# Designing a minibinder against a Bacillaceae competence protein

The starting design is a 94-residue minibinder that meets its target, a competence protein from Bacillaceae (possibly just one domain of it), with two helices and an acidic loop. Nothing here has been measured: the structures and all effects on binding are computed.

Target sequence: MKEILSSYQVNNHTLALLPAKHTDYYTIVYEQDRTLYITQTPLEIIKFSCLYYFSSYEGRREAVVHEFGYKRKVPISIDPKQNLFTFPTYSPENYNCAWIFYHHIRNIKTATTNPMRKSIITFINEKEVEVDVSTFVLEKQMSRTAICVRRFGKMIG

Starting design: DEEEELLSEDDDDEDDLLFAILYTALKRYAKEGGELTEEAIERLMREVARKYLRRIGSTSPATIRRVSRRLNLFREYFPVMFERFKRQIEEEEQ

Predicted complex (target, then binder):
């Protein structure tokens, strides 16, 4: 019954891209109103989406690195005009890397089952998603992304 | 050290230690029932910078300026993170 799509373009409804270890799909996409299953990996979706918004993933990454000196887990401004900013939870080449869409996050907290290593993200639609990183890692990535929003979002005006 | 326990093998960038020191200092201030005024932010930034510079063993003017600039980048996020710590602490005390 689950429909599996061959590709996906991130958009204003995208909350998170979670890696899936499944024979038929490699990404679970959470949107505000639906869940999708995609044969692309999370990083393939990010790269595909960056091109759709008229510049490569590599170029966007390089701009952030140039501006702020980040070396790993670099946040990406996919489309600042639509507030489409995302950050990875691990290095993007890591099989456990999820991509979280900054503007849809309402709150984060520790996961009671493993508070040192796992977190729960609550999105604006009240959906909760568990990720395999600590709240410290999430706070760090969120702060780095907020800086990107301030720098690249203002340039539009 | 307490800050190093927060870091993983993926957290070896220069900013990772600086942010860990900031995170720990801000969380401690929240536990003390502090109020995040502009004066408190300025004091916390100086304390975090001082601790970081001691840990890396540098007092060069260029390094001091770089650290101050980086802390200023995080400044707008301090209230967001601080309020989250306060909520967490209140929940744990129930």
């Amino acid at each position: 019954m689950k429909e599996i799509l061959s590709s996906y373009q991130v958009n204003n409804h995208t909350l998170a891209l979670l890696p899936a270890k499944h024979t038929d799909y490699y990404t679970i996409v959470y949107e505000q109103d639906r869940t999708l299953y995609i044969t692309q990996t999370p990083l393939e979706i990010i790269k595909f989406s960056c091109l759709y918004y008229f510049s490569s993933y590599e170029g966007r990454r390089e701009a952030v690195v140039h501006e702020f000196g980040y070396k790993r887990k670099v946040p990406i401004s996919i489309d600042p005009k639509q507030n489409l900013f995302t950050f990875p939870t691990y290095s993007p080449e890591n099989y456990n890397c999820a991509w979280i869409f900054y503007h849809h996050i309402r709150n984060i907290k520790t996961a009671t089952t493993n508070p040192m290593r796992k977190s729960i993200i609550t999105f604006i639609n009240e959906k909760e998603v568990e990720v395999d990183v600590s709240t410290f890692v999430l706070e760090k990535q969120m702060s780095r992304t907020a800086i990107c929003v301030r720098r690249f979002g203002k340039m539009i005006g | 050290d307490e800050e190093e326990e927060l870091l993983s093998e993926d957290d070896d960038d220069e900013d990772d230690l600086l942010f860990a020191i900031l995170y720990t200092a801000l969380k401690r201030y929240a536990k003390e029932g502090g109020e995040l005024t502009e004066e408190a932010i300025e004091r916390l930034m100086r304390e975090v910078a001082r601790k970081y510079l001691r840990r890396i063993g540098s007092t060069s003017p260029a390094t001091i300026r770089r650290v101050s600039r980086r802390l200023n980048l995080f400044r707008e996020y301090f209230p967001v993170m601080f309020e989250r710590f306060k909520r967490q602490i209140e929940e744990e005390e129930q």

The binder's helices 2 and 4 lie against the helical stretch of the target from F136 to R150. Binder residues L6, L7, F19, A20 and Y23 gather around target F136, while L73 and F74 cover target I147. Aspartates in and just after the loop pair with target R72, K73 and K140. On helix 4, E76 forms a salt bridge with target R150, and R84 with target E139.

## 1. Positions 9 and 84

The first candidate changes E to D at position 9 and R to Q at position 84, and the pair is predicted to compromise affinity. In the loop, D9 makes a backbone hydrogen bond to target R72, which E9 only grazes. On helix 4, neutral Q84 gives up arginine's salt bridge to target E139 and its packing against I108, a plausible source of the loss. Binder D13 also releases target K71 and R72. The start remains the working design.

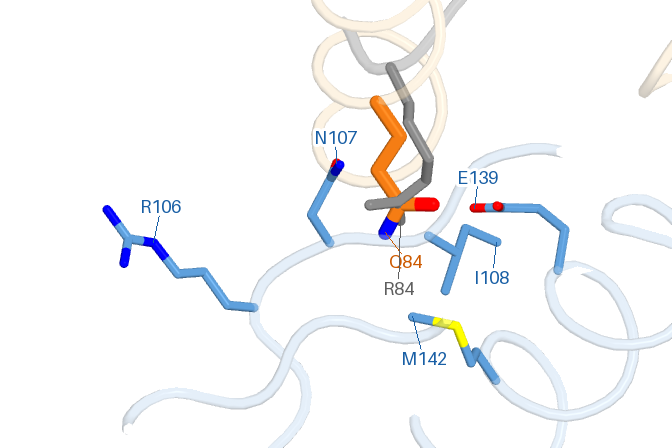
R to Q at binder position 84 near target I108, E139 and M142, with the old side chain gray, the new one orange and target residues blue. Each close-up shows one of several predicted models, with close polar atoms joined by dashes; some don't hold up in repeat predictions, and the text doesn't count them.

## 2. Positions 7 and 73

With L to Y at position 7 and L to I at position 73, the candidate looks in the model like a far worse binder than the working design. Y7 hardly reaches target F136, where the leucine rests. I73 keeps target I147 but loses F68, perhaps because isoleucine branches closer to the backbone, and binder R70 loses its hydrogen bond to the F68 backbone. Either replacement could be responsible, and neither is kept.

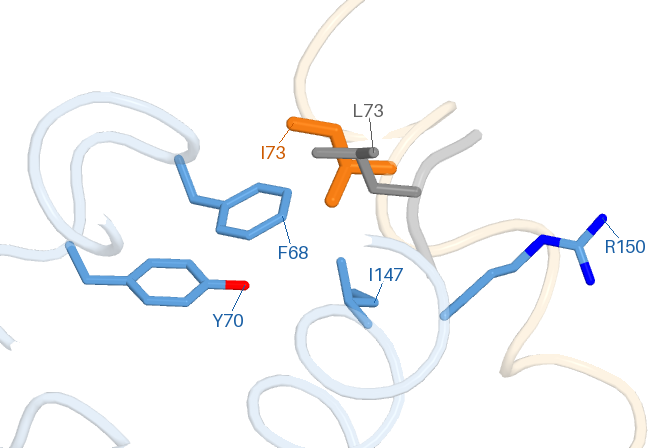
L to I at binder position 73, with target F68, Y70, I147 and R150.

## 3. Positions 7 and 84

Combining L to Y at position 7 with R to Y at position 84 gives much weaker predicted binding. Y7 has no lasting contact with the target. The Y84 ring lies against target N107, I108 and M142 but has no positive charge for E139. Binder D11 and D13 lose contacts too, so the damage may be spread across the interface. Both replacements are dropped.

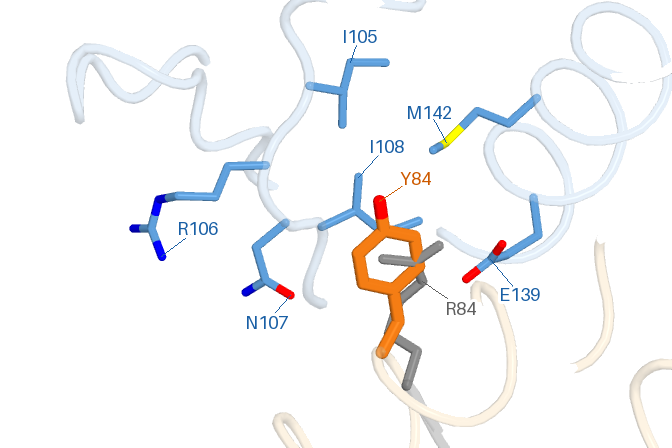
R to Y at binder position 84, with target N107, I108, E139 and M142.

## 4. Positions 23 and 61

Changing Y to R at position 23 and P to A at position 61 sharply reduces predicted affinity. On helix 2, R23 still touches target F136 and E139 and adds a hydrogen bond to T135, but a flexible, charged chain may suit F136 less than a ring does. Binder L7 and D13 lose contacts as well. Position 61 stays off the interface, though removing a proline could affect the fold. The working design is unchanged.

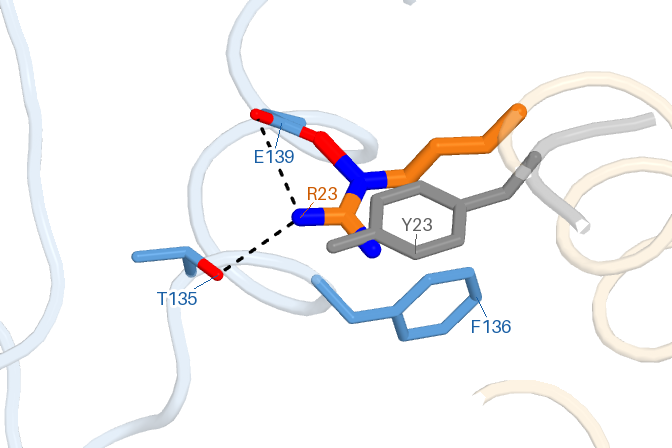
Y to R at binder position 23, with target T135, F136 and E139.

## 5. Positions 74 and 76

The candidate with F to Y at position 74 and E to D at position 76 looks like a better predicted binder. Y74 covers target S143 and I147 as phenylalanine does, and the shorter D76 keeps the salt bridge to target R150. The clearer change is on helix 2, where binder D15 and D16 now pair with target R144 and D15 meets Y70. That added charge pairing may explain the gain, which cannot be assigned to either replacement alone. This becomes the working design.

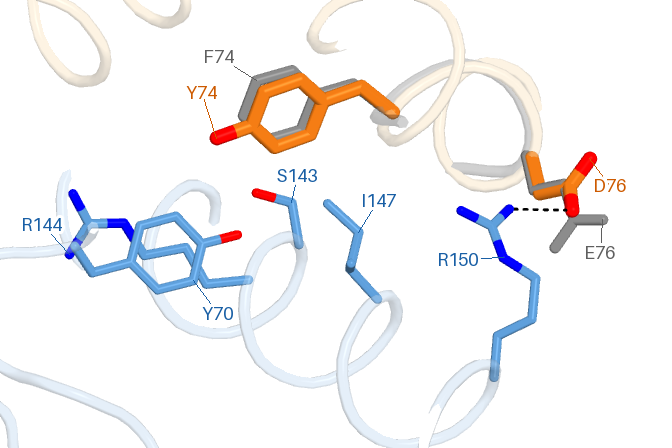
F to Y at binder position 74 and E to D at position 76, with target Y70, S143, R144, I147 and R150.

## 6. Positions 84 and 87

With R to W at position 84 and R to K at position 87, the binder is expected to bind much less strongly than the working design. W84 spreads over target N107, I108, E139 and M142 but forms no salt bridge, while position 87 only brushes N107 either way. Broader packing appears to be a poor substitute for the charge pair with E139. Neither change is kept.

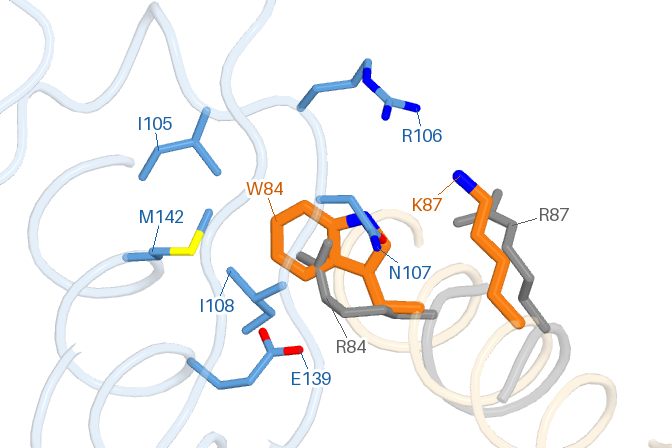
R to W at binder position 84 and R to K at position 87, with target N107, I108, E139 and M142.

## 7. Positions 77 and 87

Replacing Y with V at position 77 and R with D at position 87 leaves predicted affinity about the same. Y77 hydrogen-bonds to target E139 and touches M142, S143 and A146, whereas V77 reaches only S143. D87 loses a faint contact with target N107. The tyrosine seems to contribute less than its contacts suggest. The working design stands.

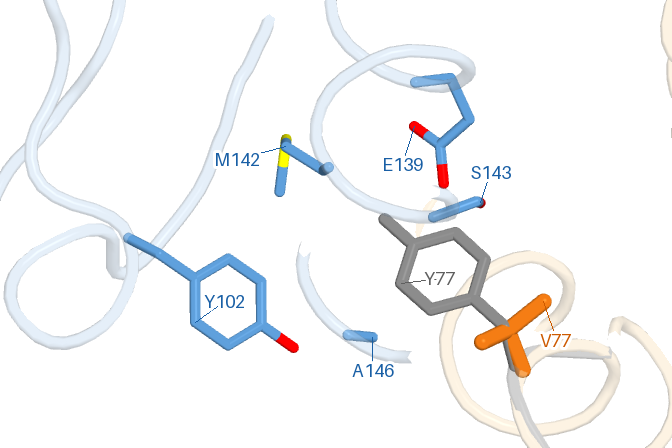
Y to V at binder position 77, with target E139, M142, S143 and A146.

## 8. Positions 73 and 74

L to G at position 73, together with Y to F at position 74, looks far worse in the prediction. F74 keeps the contacts with target S143 and I147, but G73 abandons F68 and scarcely meets I147. Glycine removes a hydrophobic side chain and tends to destabilize helices, making it the likelier cause. Both are discarded.

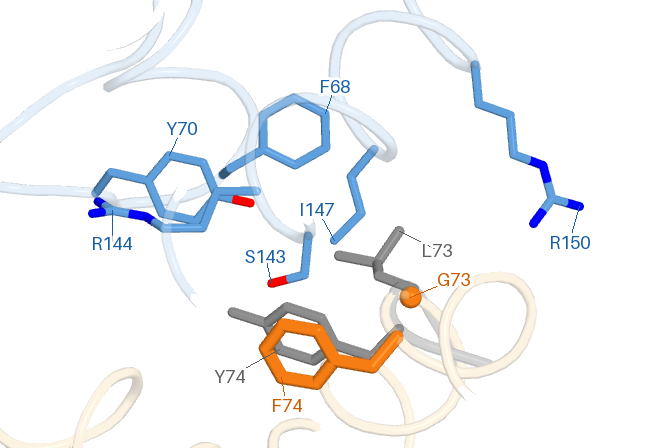
L to G at binder position 73 and Y to F at position 74, with target F68, S143 and I147.

## 9. Positions 73 and 74

The candidate carrying L to I at position 73 and Y to W at position 74 is predicted to bind less strongly. I73 again misses target F68, and W74 holds I147 but not S143. Binder D15 and D16 lose their salt bridges to target R144, possibly because the larger ring shifts the fit. L73 and Y74 stay.

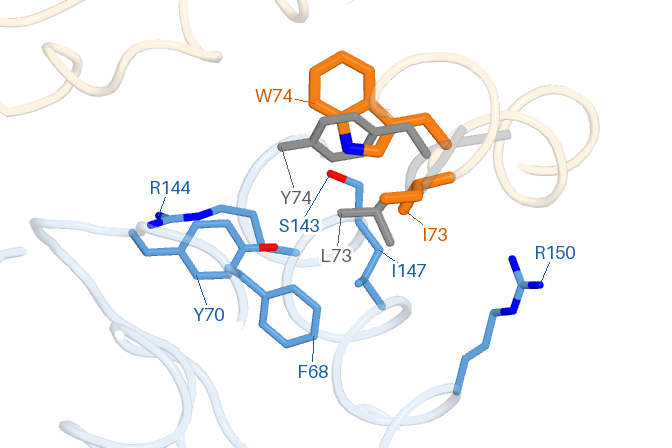
L to I at binder position 73 and Y to W at position 74, with target F68, S143, R144 and I147.

## 10. Positions 16 and 76

Changing D to N at position 16 and D to E at position 76 lowers predicted affinity. D16 pairs with target K140 and R144, while neutral N16 offers just a hydrogen bond to K140. Binder D11 and D15 lose their salt bridges to these residues too. Since E76 still pairs with target R150, the missing charge at 16 is the more plausible explanation. Neither replacement is adopted.

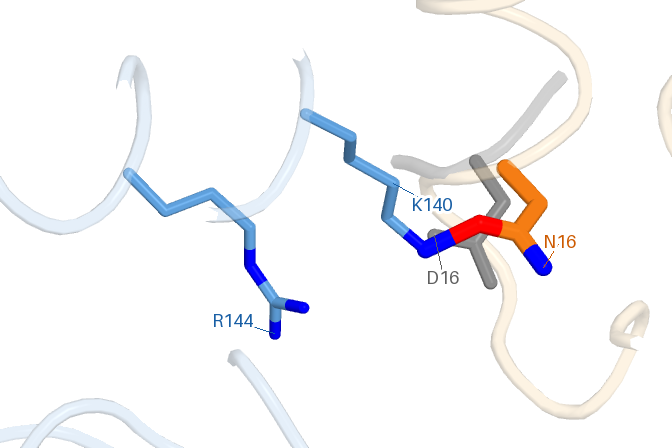
D to N at binder position 16, with target K140 and R144.

## 11. Positions 9 and 84

With E to D at position 9 and R to L at position 84, the modelled binder looks far worse than the working design. D9 loses the backbone hydrogen bond that E9 makes to target R72 in the working design. L84 touches target M142 in place of I108 and E139, and binder D15 and D16 disengage from target R144. Lost charge pairs at both sites probably contribute. The candidate is set aside.

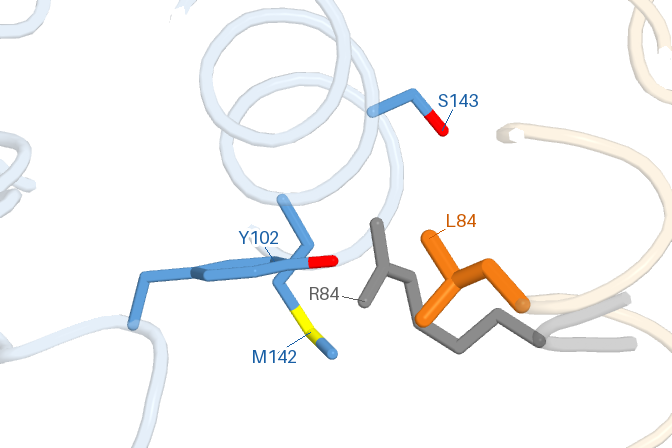
R to L at binder position 84, with the old binder laid onto the new pose and target Y102, M142 and S143 drawn.

## 12. Positions 9 and 65

E to P at position 9 with R to E at position 65 is predicted to bind about as strongly as the working design. P9 gives up the backbone hydrogen bond to target R72, suggesting that this bond matters little. Position 65, on helix 4, stays clear of the target with either charge. Neither is carried forward.

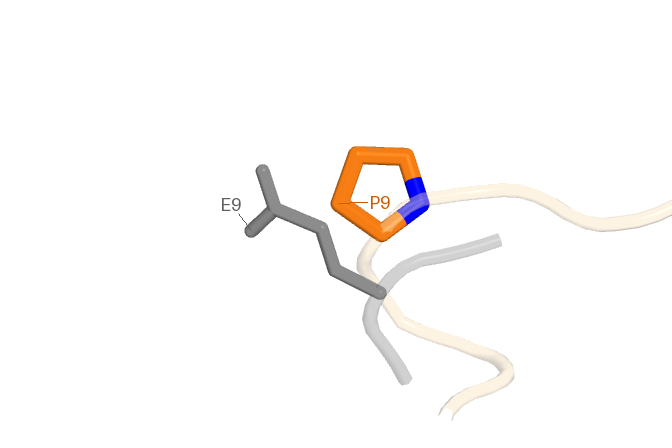
E to P at binder position 9, with no target residue close enough to draw.

## 13. Positions 15 and 81

Replacing D with Q at position 15 and M with F at position 81 weakens predicted affinity. Q15 stays against target Y70 and trades the R144 salt bridge for hydrogen bonds to the backbone of F68 and G69. F81 meets target E139 as methionine does, while binder Y77 slips off target M142. Charge may be worth more here than neutral hydrogen bonds, although the bulkier F81 could share the blame. The working design stays.

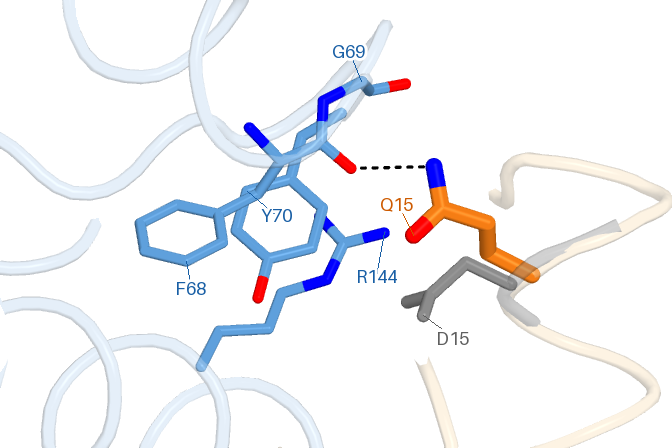
D to Q at binder position 15, with target F68, G69, Y70 and R144.

## 14. Positions 10 and 77

The candidate with D to E at position 10 and Y to L at position 77 looks like a better binder in the model. D10 only skims the target's loops, whereas the longer E10 hydrogen-bonds to the side chain and backbone of target S91. L77 gives up target E139 and M142, keeps S143 and A146, and reaches I147, extending the hydrophobic cover from binder L73 and Y74. Either could help, and both enter the working design.

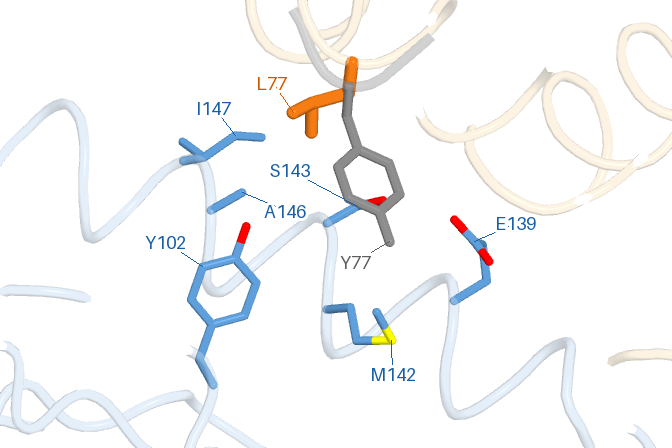
Y to L at binder position 77, with target E139, M142, S143, A146 and I147.

## 15. Positions 7 and 91

With L to G at position 7 and E to D at position 91, predicted binding is weaker. G7 makes a backbone hydrogen bond to target R72, but both it and binder L6 leave F136, and binder E10 loses its hydrogen bonds to target S91. Binder position 91 makes no steady contact, so a loosened loop is the likelier cause. Both are dropped.

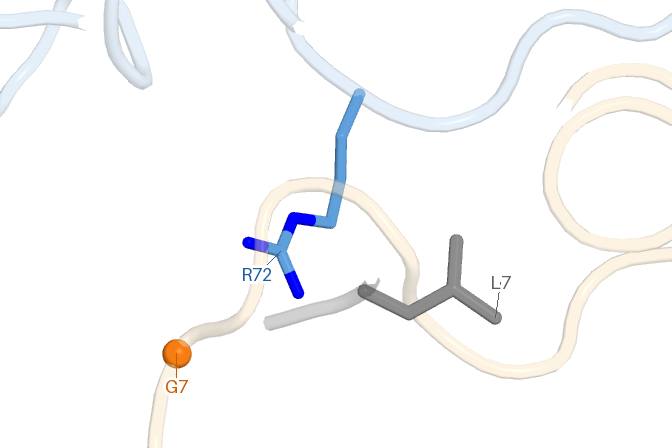
L to G at binder position 7, with the old binder laid onto the new pose and target R72 drawn.

## 16. Positions 10 and 85

Changing E to D at position 10 and F to L at position 85 spares predicted affinity. D10 still hydrogen-bonds to target S91 and swaps the backbone bond for a salt bridge to R72. L85 loses a marginal contact with target E139, and binder Q88 picks up target T135. Either acid seems workable at 10, hinting that L77 matters more in candidate 14. The working design is retained.

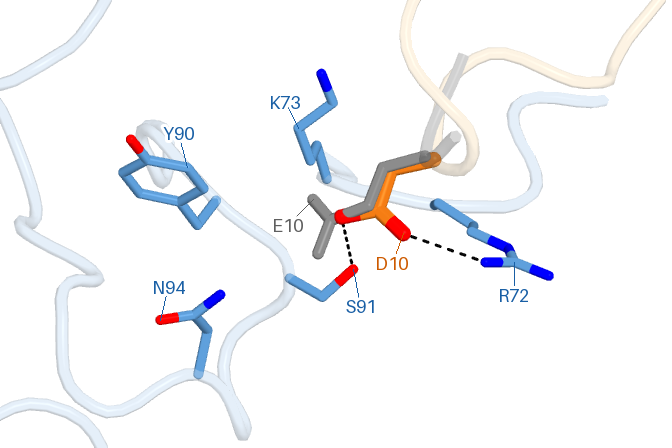
E to D at binder position 10, with target R72, K73, Y90, S91 and N94.

## 17. Positions 84 and 85

R to H at position 84 with F to H at position 85 looks like a worse predicted binder. H84 rests against target I108 and E139, but histidine is short and mostly uncharged, and the salt bridge disappears. H85 has no lasting target contact. New contacts from binder E10 to target Y90 and N94 evidently do not make up the difference. Neither replacement is kept.

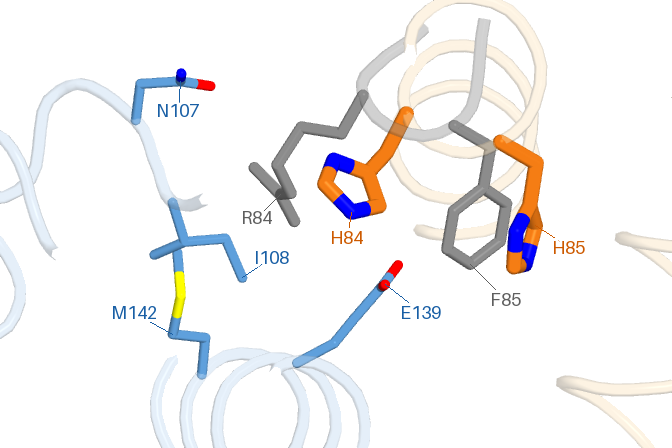
R to H at binder position 84 and F to H at position 85, with target N107, I108, E139 and M142.

## The resulting design

Candidate 14 is the best overall, with a confidently modelled interface and better predicted binding than the start. It carries D to E at position 10, F to Y at position 74, E to D at position 76 and Y to L at position 77.

Final sequence: DEEEELLSEEDDDEDDLLFAILYTALKRYAKEGGELTEEAIERLMREVARKYLRRIGSTSPATIRRVSRRLNLYRDLFPVMFERFKRQIEEEEQ

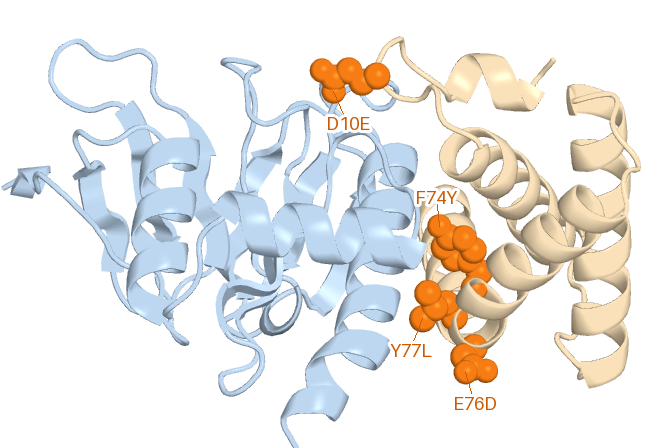
The final complex, with the target pale blue, the binder pale orange and side chains that differ from the start as orange spheres.

## What this target wants from a binder

Every candidate changes two positions, so preferences for single residues are inferences. The predictions favor two hydrophobic patches. Binder L6, L7, F19, A20 and Y23 surround target F136, and binder L73, Y74 and L77 cover target I147, with L73 also reaching F68. Candidates with tyrosine or glycine at 7, arginine at 23, isoleucine or glycine at 73, or tryptophan at 74 all fare worse. Position 77 does not appear to need a ring.

The predictions also favor matched charges: binder aspartates at 11 to 13, 15 and 16 for the target's basic residues, especially K140 and R144, and an acid at 76 for target R150. Either acid seems to serve at 10, while 9, 65 and 87 appear tolerant. The changes to avoid are neutralizing binder D15 or D16 and, most consistently, replacing binder R84. Every candidate without that arginine loses the salt bridge to target E139 and is predicted to bind less well, even when the new side chain packs more broadly.